# Shaping an antibody interface against Darcynin 1

The target was Darcynin 1: MITVFVLLKTTREWLRLERSERNRIADTVLSTVLPDNKVTLRMFDAEAFTTKCTDVAMFEAEDMESFYFAIERLRDSELITKPYFEMVDIIPSLENGYKAFEKAS

The starting antibody Fv, numbered sequentially along each chain, was: VH: QVQLVQSGAEVKKPGSSVKVSCKASGGNVDSDEIHWVRQAPGQGLEWMGEIVLATGATDYNQRFKGRVTITADESTSTAYMELSSLRSEDTAVYYCARERIMLTLKKINIWGQGTLVTVSS VL: DIVMTQTPLSLSVTPGQPASISCRSSQSLVYILGITRLHWYLQKPGQSPQLLIYEGSNRYSGVPDRFSGSGSGTDFTLKISRVEAEDVGVYYCMQSFETPETFGQGTKLEIK

Co-folded model of the target and the binder:
Amino acid sequence: MITVFVLLKTTREWLRLERSERNRIADTVLSTVLPDNKVTLRMFDAEAFTTKCTDVAMFEAEDMESFYFAIERLRDSELITKPYFEMVDIIPSLENGYKAFEKAS
Amino acid sequence: QVQLVQSGAEVKKPGSSVKVSCKASGGNVDSDEIHWVRQAPGQGLEWMGEIVLATGATDYNQRFKGRVTITADESTSTAYMELSSLRSEDTAVYYCARERIMLTLKKINIWGQGTLVTVSS
Amino acid sequence: DIVMTQTPLSLSVTPGQPASISCRSSQSLVYILGITRLHWYLQKPGQSPQLLIYEGSNRYSGVPDRFSGSGSGTDFTLKISRVEAEDVGVYYCMQSFETPETFGQGTKLEIK
């Protein structure tokens, strides 16, 4: 199980859309990115705390291959290619990684 | 925190129009969407439409059949709602409310103080 | 349009007692990622509405933990574990699943 944080920022193109179109695009893209339960996603609102991004997408994946497939689907989607969002950073992480290292020592 | 300050109460005659302003101040408003919601005396809340402050993109409740026009002035962070062909049943408090535009999380969290519009002969 | 139906339309509650308000939507409000597009607002006498619960069950900032939201799909409940005098007002559920966004009729809560 790996955790990857993807930092996303809205673009003016996204802000030009009506609500119904934003909803439709989000639904379509996220359904395509996450076709099964091998990768799950939680979204966090970051705009109040930083100017670098608007959204933090926390992906939890069974393995790196499952995450890689999800991120490639996201990169190919109109969410990124129009662009509606800028992918600002991708931050792989291990929950309590140092704690696990200490136990193995 | 964002604050929404609305224009003052108005008294109008049937058949005329009214334009209510809503100024957003404080905090970061770049990704804000302003909603307009009205409440007739003793009645519930009715969504009228919305506008993205940065771009002017709109969406309207068809119940108003083109009588409502929502506009924005990005330079002043102000949204406007104009209701035409006023009738007595348009007597209500008109609220603006703010929602931040994000990918999935959507909620109206900040409301203006309300503007009473009275339509009478 | 999605119809939101609240019951009851009014409640009279002794301070310290629980209260429960139901909201039913005419279609499912479950959005992508399992996100529920259902929100609860309180309008205190003479005030603008204020957000209490968003996305079915999340308390908004500053809302006391005696308020809780629950429900699934089309049936939602707002609960107040112990009603206080400051809780007086009209409670509305609202859907943000599709435009036009729509509210329930409101539930007026009064203190006995």
């Amino acid at each position: 199980m790996i955790t990857v944080f993807v930092l996303l920022k809205t673009t003016r193109e996204w802000l030009r859309l009506e609500r119904s179109e934003r909803n439709r695009i989000a639904d379509t893209v996220l359904s395509t990115v996450l076709p099964d339960n091998k990768v799950t996603l939680r979204m966090f609102d970051a705009e109040a705390f930083t100017t670098k991004c608007t959204d933090v997408a926390m992906f939890e994946a069974e393995d790196m291959e499952s995450f890689y497939f999800a991120i490639e689907r996201l990169r190919d989607s109109e969410l990124i290619t129009k662009p509606y969002f800028e992918m600002v950073d991708i931050i792989p992480s291990l929950e309590n990684g140092y704690k696990a290292f200490e136990k193995a020592s | 925190q964002v604050q929404l300050v609305q224009s003052g109460a108005e008294v109008k005659k049937p058949g005329s129009s009214v334009k209510v302003s809503c100024k957003a101040s404080g905090g970061n408003v770049d990704s804000d969407e302003i909603h307009w919601v009205r409440q007739a005396p003793g009645q519930g809340l009715e969504w009228m439409g919305e506008i993205v402050l940065a771009t002017g993109a709109t969406d309207y409740n068809q119940r108003f059949k083109g009588r409502v026009t929502i506009t924005a002035d990005e330079s002043t962070s102000t949204a406007y709602m104009e209701l035409s062909s006023l009738r007595s049943e348009d007597t209500a408090v008109y609220y603006c409310a703010r929602e931040r535009i994000m990918l999935t999380l959507k909620k109206i969290n900040i409301w203006g103080q309300g503007t009473l519009v009275t339509v009478s002969s | 349009d999605i119809v939101m139906t609240q019951t009851p339309l009014s409640l009279s509650v002794t301070p310290g007692q629980p209260a429960s308000i139901s909201c039913r939507s005419s279609q499912s409000l479950v959005y992508i990622l399992g996100i529920t597009r259902l929100h609860w607002y309180l309008q205190k006498p003479g005030q603008s509405p204020q957000l209490l619960i968003y996305e079915g069950s999340n308390r908004y900032s500053g809302v006391p933990d005696r308020f809780s939201g629950s429900g699934s799909g089309t049936d939602f409940t707002l609960k107040i574990s112990r009603v206080e005098a400051e809780d007086v007002g009209v409670y509305y559920c609202m859907q943000s699943f599709e435009t036009p966004e729509t509210f329930g009729q409101g539930t007026k809560l009064e203190i006995k």

All structures and outcomes were computed rather than measured, with each effect on binding judged from a predicted complex.

## The CDR-H3 tip and CDR-H2

The first variant carried heavy-chain L103I and came out behind the starting design in the prediction. Leu103, in CDR-H3, had nestled among target Trp14, Ala26, Met43, Leu79 and Phe85, with a backbone hydrogen bond to target Asp55. Isoleucine branches closer to the backbone and may have fitted this hydrophobic pocket less well, but the modelled complex was too uncertain to show its contacts. The start remained the working design.

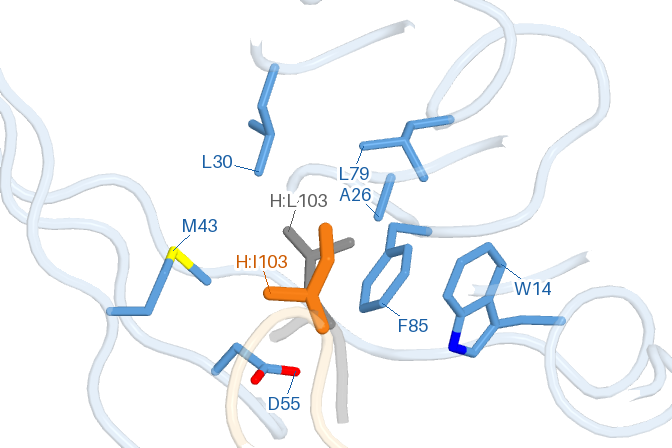
Heavy-chain L103I is shown with the old side chain in gray, the new one in orange and target residues, including Trp14, Met43 and Phe85, in blue. Only one of the repeated predictions is pictured each time, with dashes for its possible hydrogen bonds; the text counts only contacts that most of the models share.

With heavy-chain A57V, computed binding went up. Ala57 in CDR-H2 had rested against target Arg16, whereas valine reached both Arg16 and Glu18. Its two extra methyl groups probably covered more of the nonpolar stems of these charged side chains. This variant became the working design.

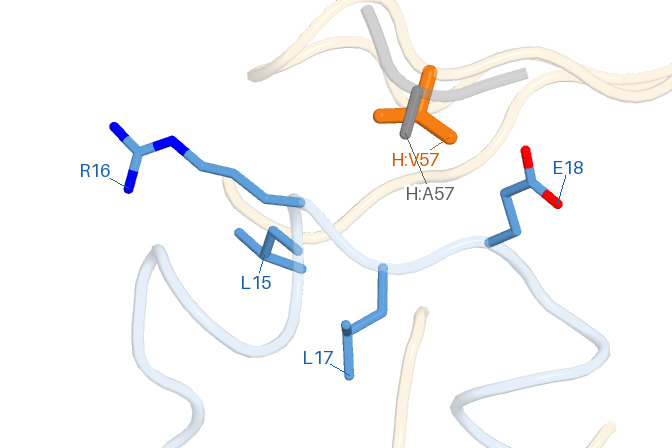
Heavy-chain A57V is shown beside target Leu15, Arg16, Leu17 and Glu18.

## CDR-L1 and the flank of CDR-H3

Light-chain I32R scored below the working design. Ile32 in CDR-L1 had lain against Ala26 and Asp27 on a target helix. Arginine instead met target Ser31 and made a backbone hydrogen bond to Asp27, while target Asn23 lost a hydrogen bond from light-chain Tyr31 and gained one from light-chain Arg37. The new polar contacts apparently did not replace the compact packing of isoleucine, which was kept.

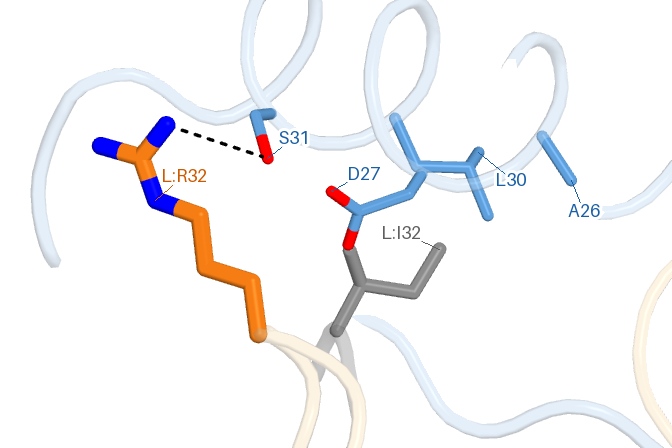
Light-chain I32R appears with target Ala26, Asp27, Leu30 and Ser31.

Heavy-chain R100Q + I101Y underperformed in silico by a wide margin. Arg100 had formed salt bridges with target Asp45 and Glu47, but glutamine found no lasting partner. Ile101 had touched target Leu15 and Arg22, whereas tyrosine lay against Trp14 and Arg22 and hydrogen-bonded to the latter. Further along the loop, heavy-chain Met102 and Leu103 lost their hold on target Asp55, and Leu103 also left target Ala26. Lost charge, added bulk or both may have displaced the loop, and neither change was retained.

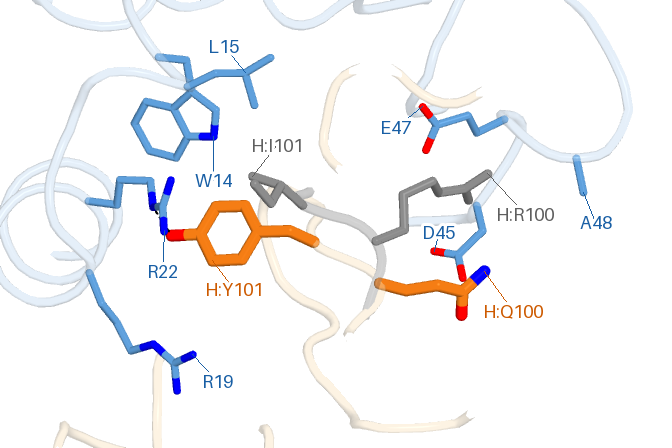
Heavy-chain R100Q + I101Y is drawn with target residues including Trp14, Leu15, Arg22, Asp45 and Glu47.

## Around target Arg19 and Arg12

Light-chain E101F came out ahead in the prediction. Glu101 in CDR-L3 had only grazed target Arg19 in the working design, whereas phenylalanine packed against it. An aromatic ring can lie along an arginine's stem or its flat, charged end. With heavy-chain glutamates already supplying negative charge there, the ring plausibly added more than a poorly engaged acid did. The change was carried forward.

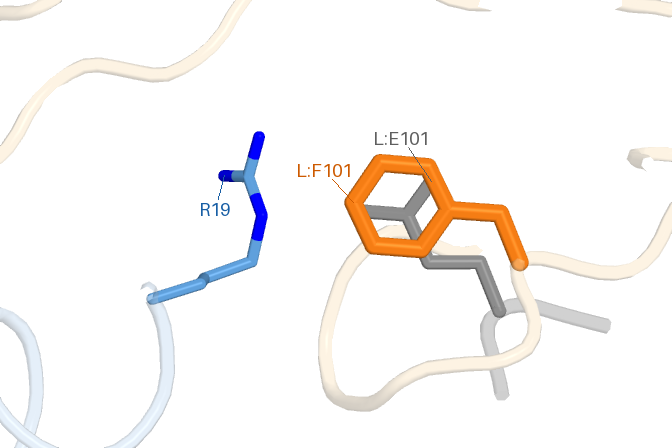
Light-chain E101F is shown next to target Arg19.

Heavy-chain A54L + K106F scored above the working design. Ala54 in CDR-H2 had made a backbone hydrogen bond to target Arg12, and leucine replaced this with packing against Arg12 and Leu15. In CDR-H3, Lys106 had held a positive charge near target Arg19, and phenylalanine turned that likely repulsion into a packing contact. Light-chain Tyr31 lost its hydrogen bond to the backbone of target Asn23. Either change could have supplied the gain, and both entered the working design.

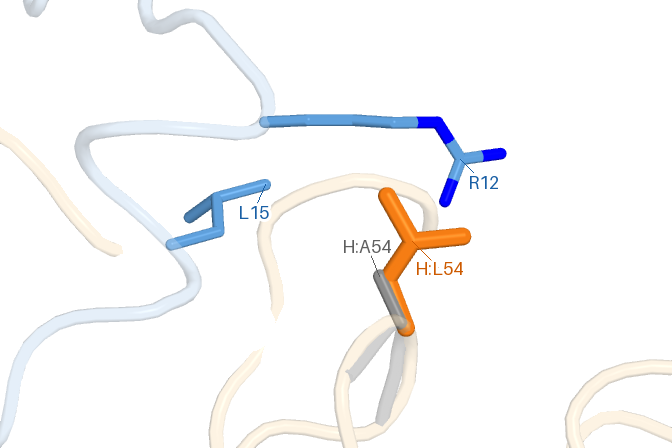
Heavy-chain A54L appears beside target Arg12 and Leu15.

## Around target Asp55 and Asn23

With heavy-chain L54E + M102F, computed binding stayed about level. Glu54 preserved leucine's contacts with target Arg12 and Leu15 and added a salt bridge to Arg12. Phe102 retained methionine's packing against target Asp45 and Asp55, reached Thr54 and made a backbone hydrogen bond to Trp14. The extra contacts brought no clear advantage, so the working design stood.

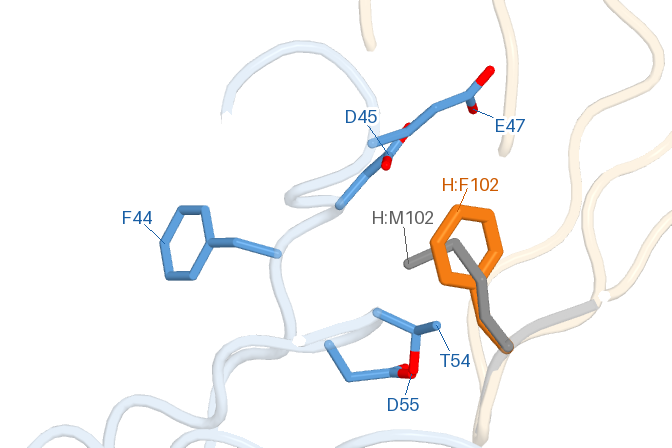
Heavy-chain M102F is drawn with target Phe44, Asp45, Glu47, Thr54 and Asp55.

Light-chain Y31F roughly tied with the working design in the prediction. Removing the hydroxyl from this CDR-L1 residue removed a hydrogen bond to target Asn23, but the ring stayed against that residue. Elsewhere, heavy-chain Arg100 gained a salt bridge to target Glu47. The hydroxyl seemed dispensable, perhaps because water can satisfy such groups equally well. Tyrosine stayed in place.

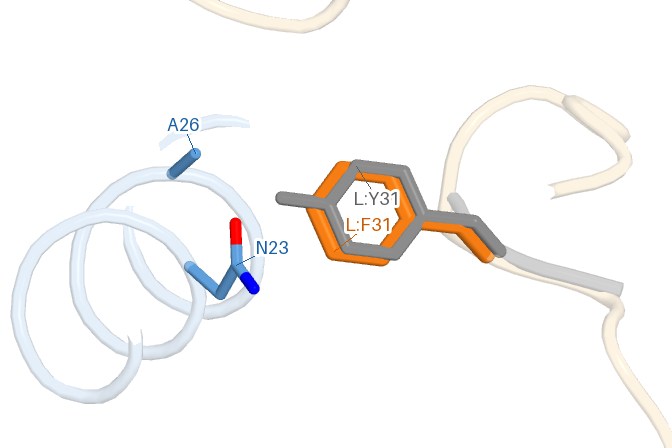
Light-chain Y31F is shown with target Asn23 and Ala26.

Heavy-chain M102F alone performed about as well as the working design in silico. Phenylalanine again added target Thr54 and the backbone bond to Trp14 to the contacts methionine had made, and heavy-chain Arg100 paired with target Glu47. The position evidently accepted either side chain, which suggested that L54E had also been nearly neutral in the earlier pair. Met102 was retained.

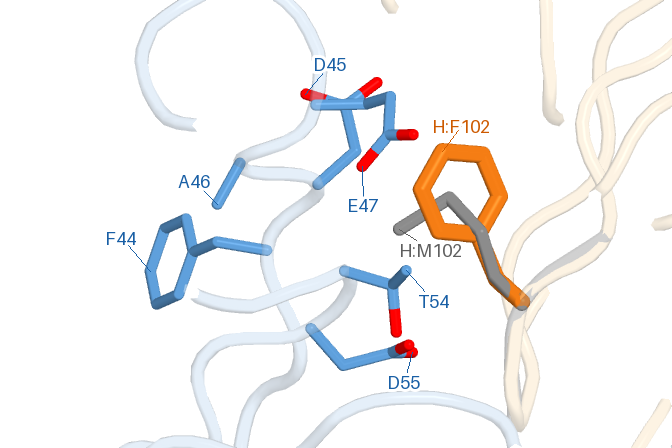
Heavy-chain M102F appears among target residues including Phe44, Asp45, Thr54 and Asp55.

## The hydrophobic pocket

Heavy-chain L103I, now made in the current working design, scored below it. Isoleucine kept target Met43, Phe85 and the backbone bond to Asp55, and also leaned on Asp55, but it no longer reached Trp14, Ala26 or Leu79. Because the two side chains are isomers, the loss pointed to shape rather than size or hydrophobicity. Leucine was kept.

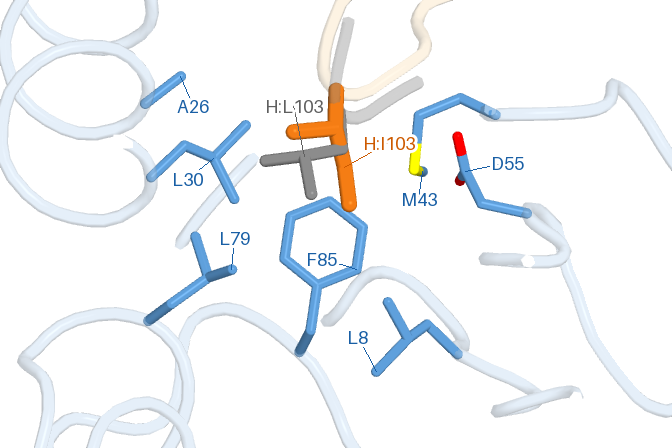
Heavy-chain L103I is drawn among target residues including Ala26, Met43, Asp55, Leu79 and Phe85.

With heavy-chain D30N + L103N, computed binding went down sharply. Asp30 in CDR-H1 had only brushed target Leu15, and Asn30 made no stable contact. Asn103 gave up leucine's extensive packing for glancing contacts with target Met43, Asp55 and Phe85. Heavy-chain Val52, Arg98 and Met102 also lost contacts with target Leu15, Glu47 and Asp55, respectively. A polar amide at a nonpolar pocket was the likelier cause, although neither change was tested alone. Both were dropped.

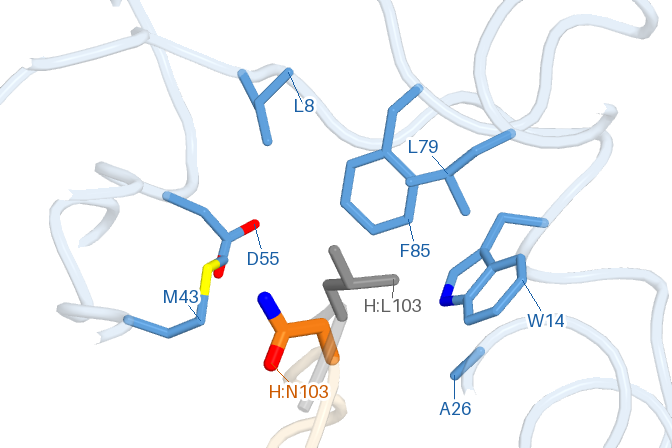
Heavy-chain L103N is shown with target residues including Trp14, Met43, Asp55 and Phe85.

Heavy-chain L103H + light-chain T99W came out far behind in the prediction and was set aside. Heavy-chain Leu103 had occupied the pocket, while light-chain Thr99 in CDR-L3 had made only marginal contact with target Arg19. The variant could not be placed reliably on the target, so no new contacts explained the result. Histidine's polarity and tryptophan's bulk were both possible causes.

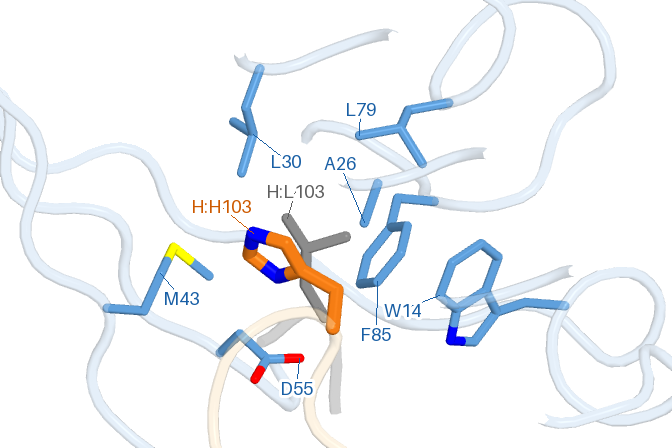
Heavy-chain L103H appears with target residues including Trp14, Ala26, Met43 and Phe85.

## CDR-H1 and CDR-H2 near target Leu15

Heavy-chain H35W + L54W scored far below the working design. Trp35, like histidine before it, scarcely reached target Arg19, and Trp54 met target Arg12 and Leu15 as leucine had. However, heavy-chain Val52 came away from target Leu15, and heavy-chain Phe106 from target Arg19. One or both large rings may have crowded these neighbors, and neither was adopted.

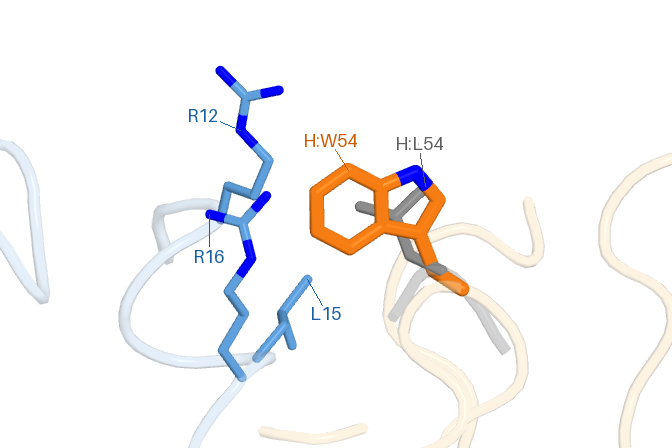
Heavy-chain L54W is drawn beside target Arg12, Leu15 and Arg16.

Heavy-chain V52Y + V57N greatly underperformed in silico. Tyr52 exchanged valine's contact with target Leu15 for packing against Glu18 and a hydrogen bond to the Arg19 backbone. Asn57 only skimmed target Glu18, where valine had covered both Arg16 and Glu18. Heavy-chain Thr55 also lost its packing and hydrogen bond with target Leu15. New contacts elsewhere, including a salt bridge from heavy-chain Asp30 to target Arg12, apparently could not offset the loosened CDR-H2. Both valines stayed.

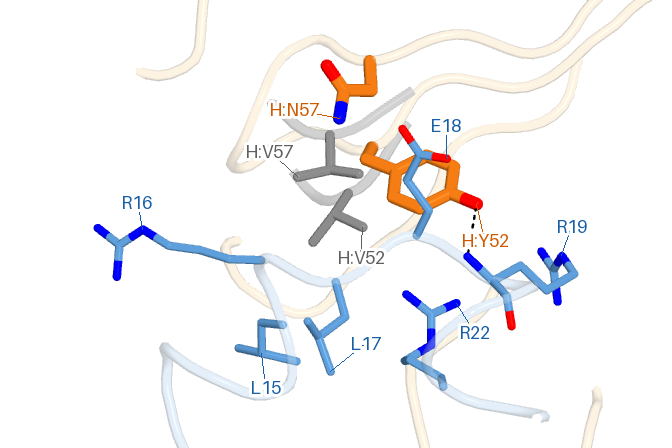
Heavy-chain V52Y + V57N is shown with target residues including Leu15, Arg16, Glu18 and Arg19.

## CDR-L3 and the rim of the interface

Light-chain F101D left computed binding essentially unchanged. Aspartate replaced the ring's packing against target Arg19 with a salt bridge, while heavy-chain Glu33 and Glu99 lost theirs to that arginine. Heavy-chain Leu105 left target Met43, but light-chain Tyr31 and Arg37 gained hydrogen bonds to target Asn23. Gains and losses seemed to balance, suggesting that either way of engaging Arg19 could serve. Phe101 remained.

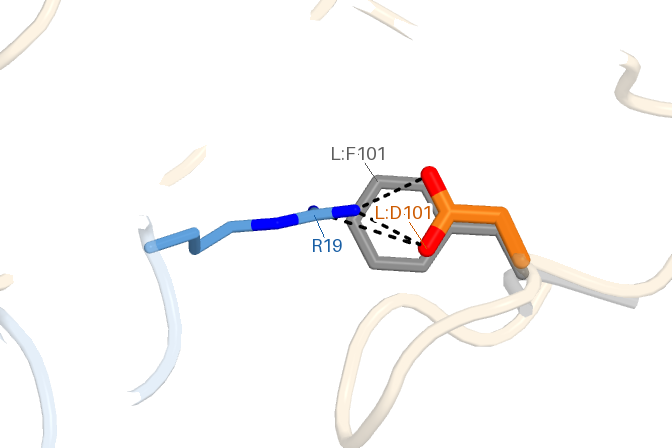
Light-chain F101D appears next to target Arg19.

Heavy-chain D30E scored about level with the working design and was not taken up. Both acids made only faint contact with target Leu15, so an extra methylene group at this peripheral position probably had little to act on.

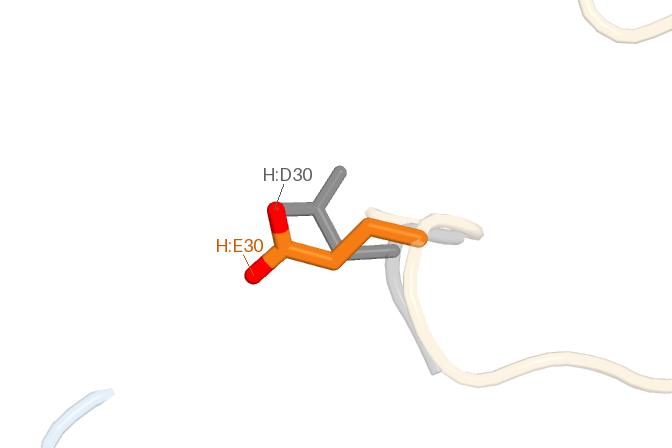
Heavy-chain D30E is shown with no target residue near enough to be drawn.

## The assembled interface

The best design combined heavy-chain A54L + A57V + K106F with light-chain E101F. It came out far ahead of the start in the prediction, and its interface was modelled with confidence.

Its sequence was: VH: QVQLVQSGAEVKKPGSSVKVSCKASGGNVDSDEIHWVRQAPGQGLEWMGEIVLLTGVTDYNQRFKGRVTITADESTSTAYMELSSLRSEDTAVYYCARERIMLTLFKINIWGQGTLVTVSS VL: DIVMTQTPLSLSVTPGQPASISCRSSQSLVYILGITRLHWYLQKPGQSPQLLIYEGSNRYSGVPDRFSGSGSGTDFTLKISRVEAEDVGVYYCMQSFETPFTFGQGTKLEIK

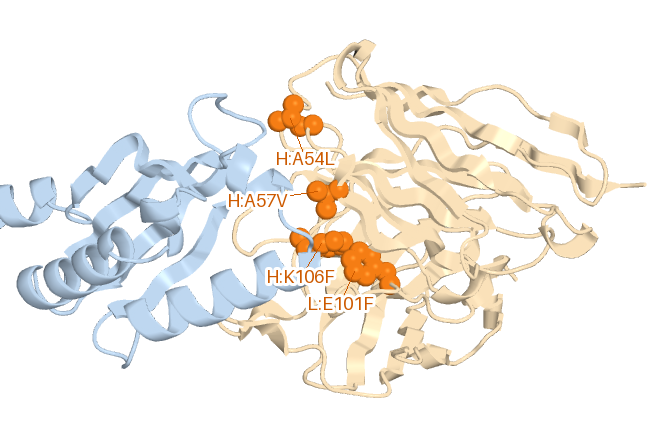
The whole final complex is shown with the target in pale blue, the binder in pale orange and the side chains that differ from the start as orange spheres.

## What Darcynin 1 wants from a binder

The predictions favored leucine at heavy-chain 103, seated among target Trp14, Ala26, Met43, Leu79 and Phe85. Even isoleucine fell behind, and both pairs that put a polar residue there fell far behind. Nearby, heavy-chain Arg100 and Ile101 were best left together, while position 102 accepted methionine or phenylalanine.

Around target Arg19, the favored arrangement combined salt bridges from heavy-chain Glu33, Glu50 and Glu99 with phenylalanine at light-chain 101, although aspartate there did about as well. Heavy-chain Phe106 in place of lysine was favored jointly with Leu54. Along target Arg12, Leu15, Arg16 and Glu18, the models preferred close packing by modest side chains, namely heavy-chain Val52, Leu54, Thr55 and Val57. In CDR-L1, they preferred isoleucine to arginine at light-chain 32 and accepted tyrosine or phenylalanine at 31.

The predictions argued against the paired changes that put large rings at heavy-chain 35 and 54, at 52 or at 101. They also disfavored giving up packing in the pocket or on target Leu15, even when new polar contacts appeared elsewhere.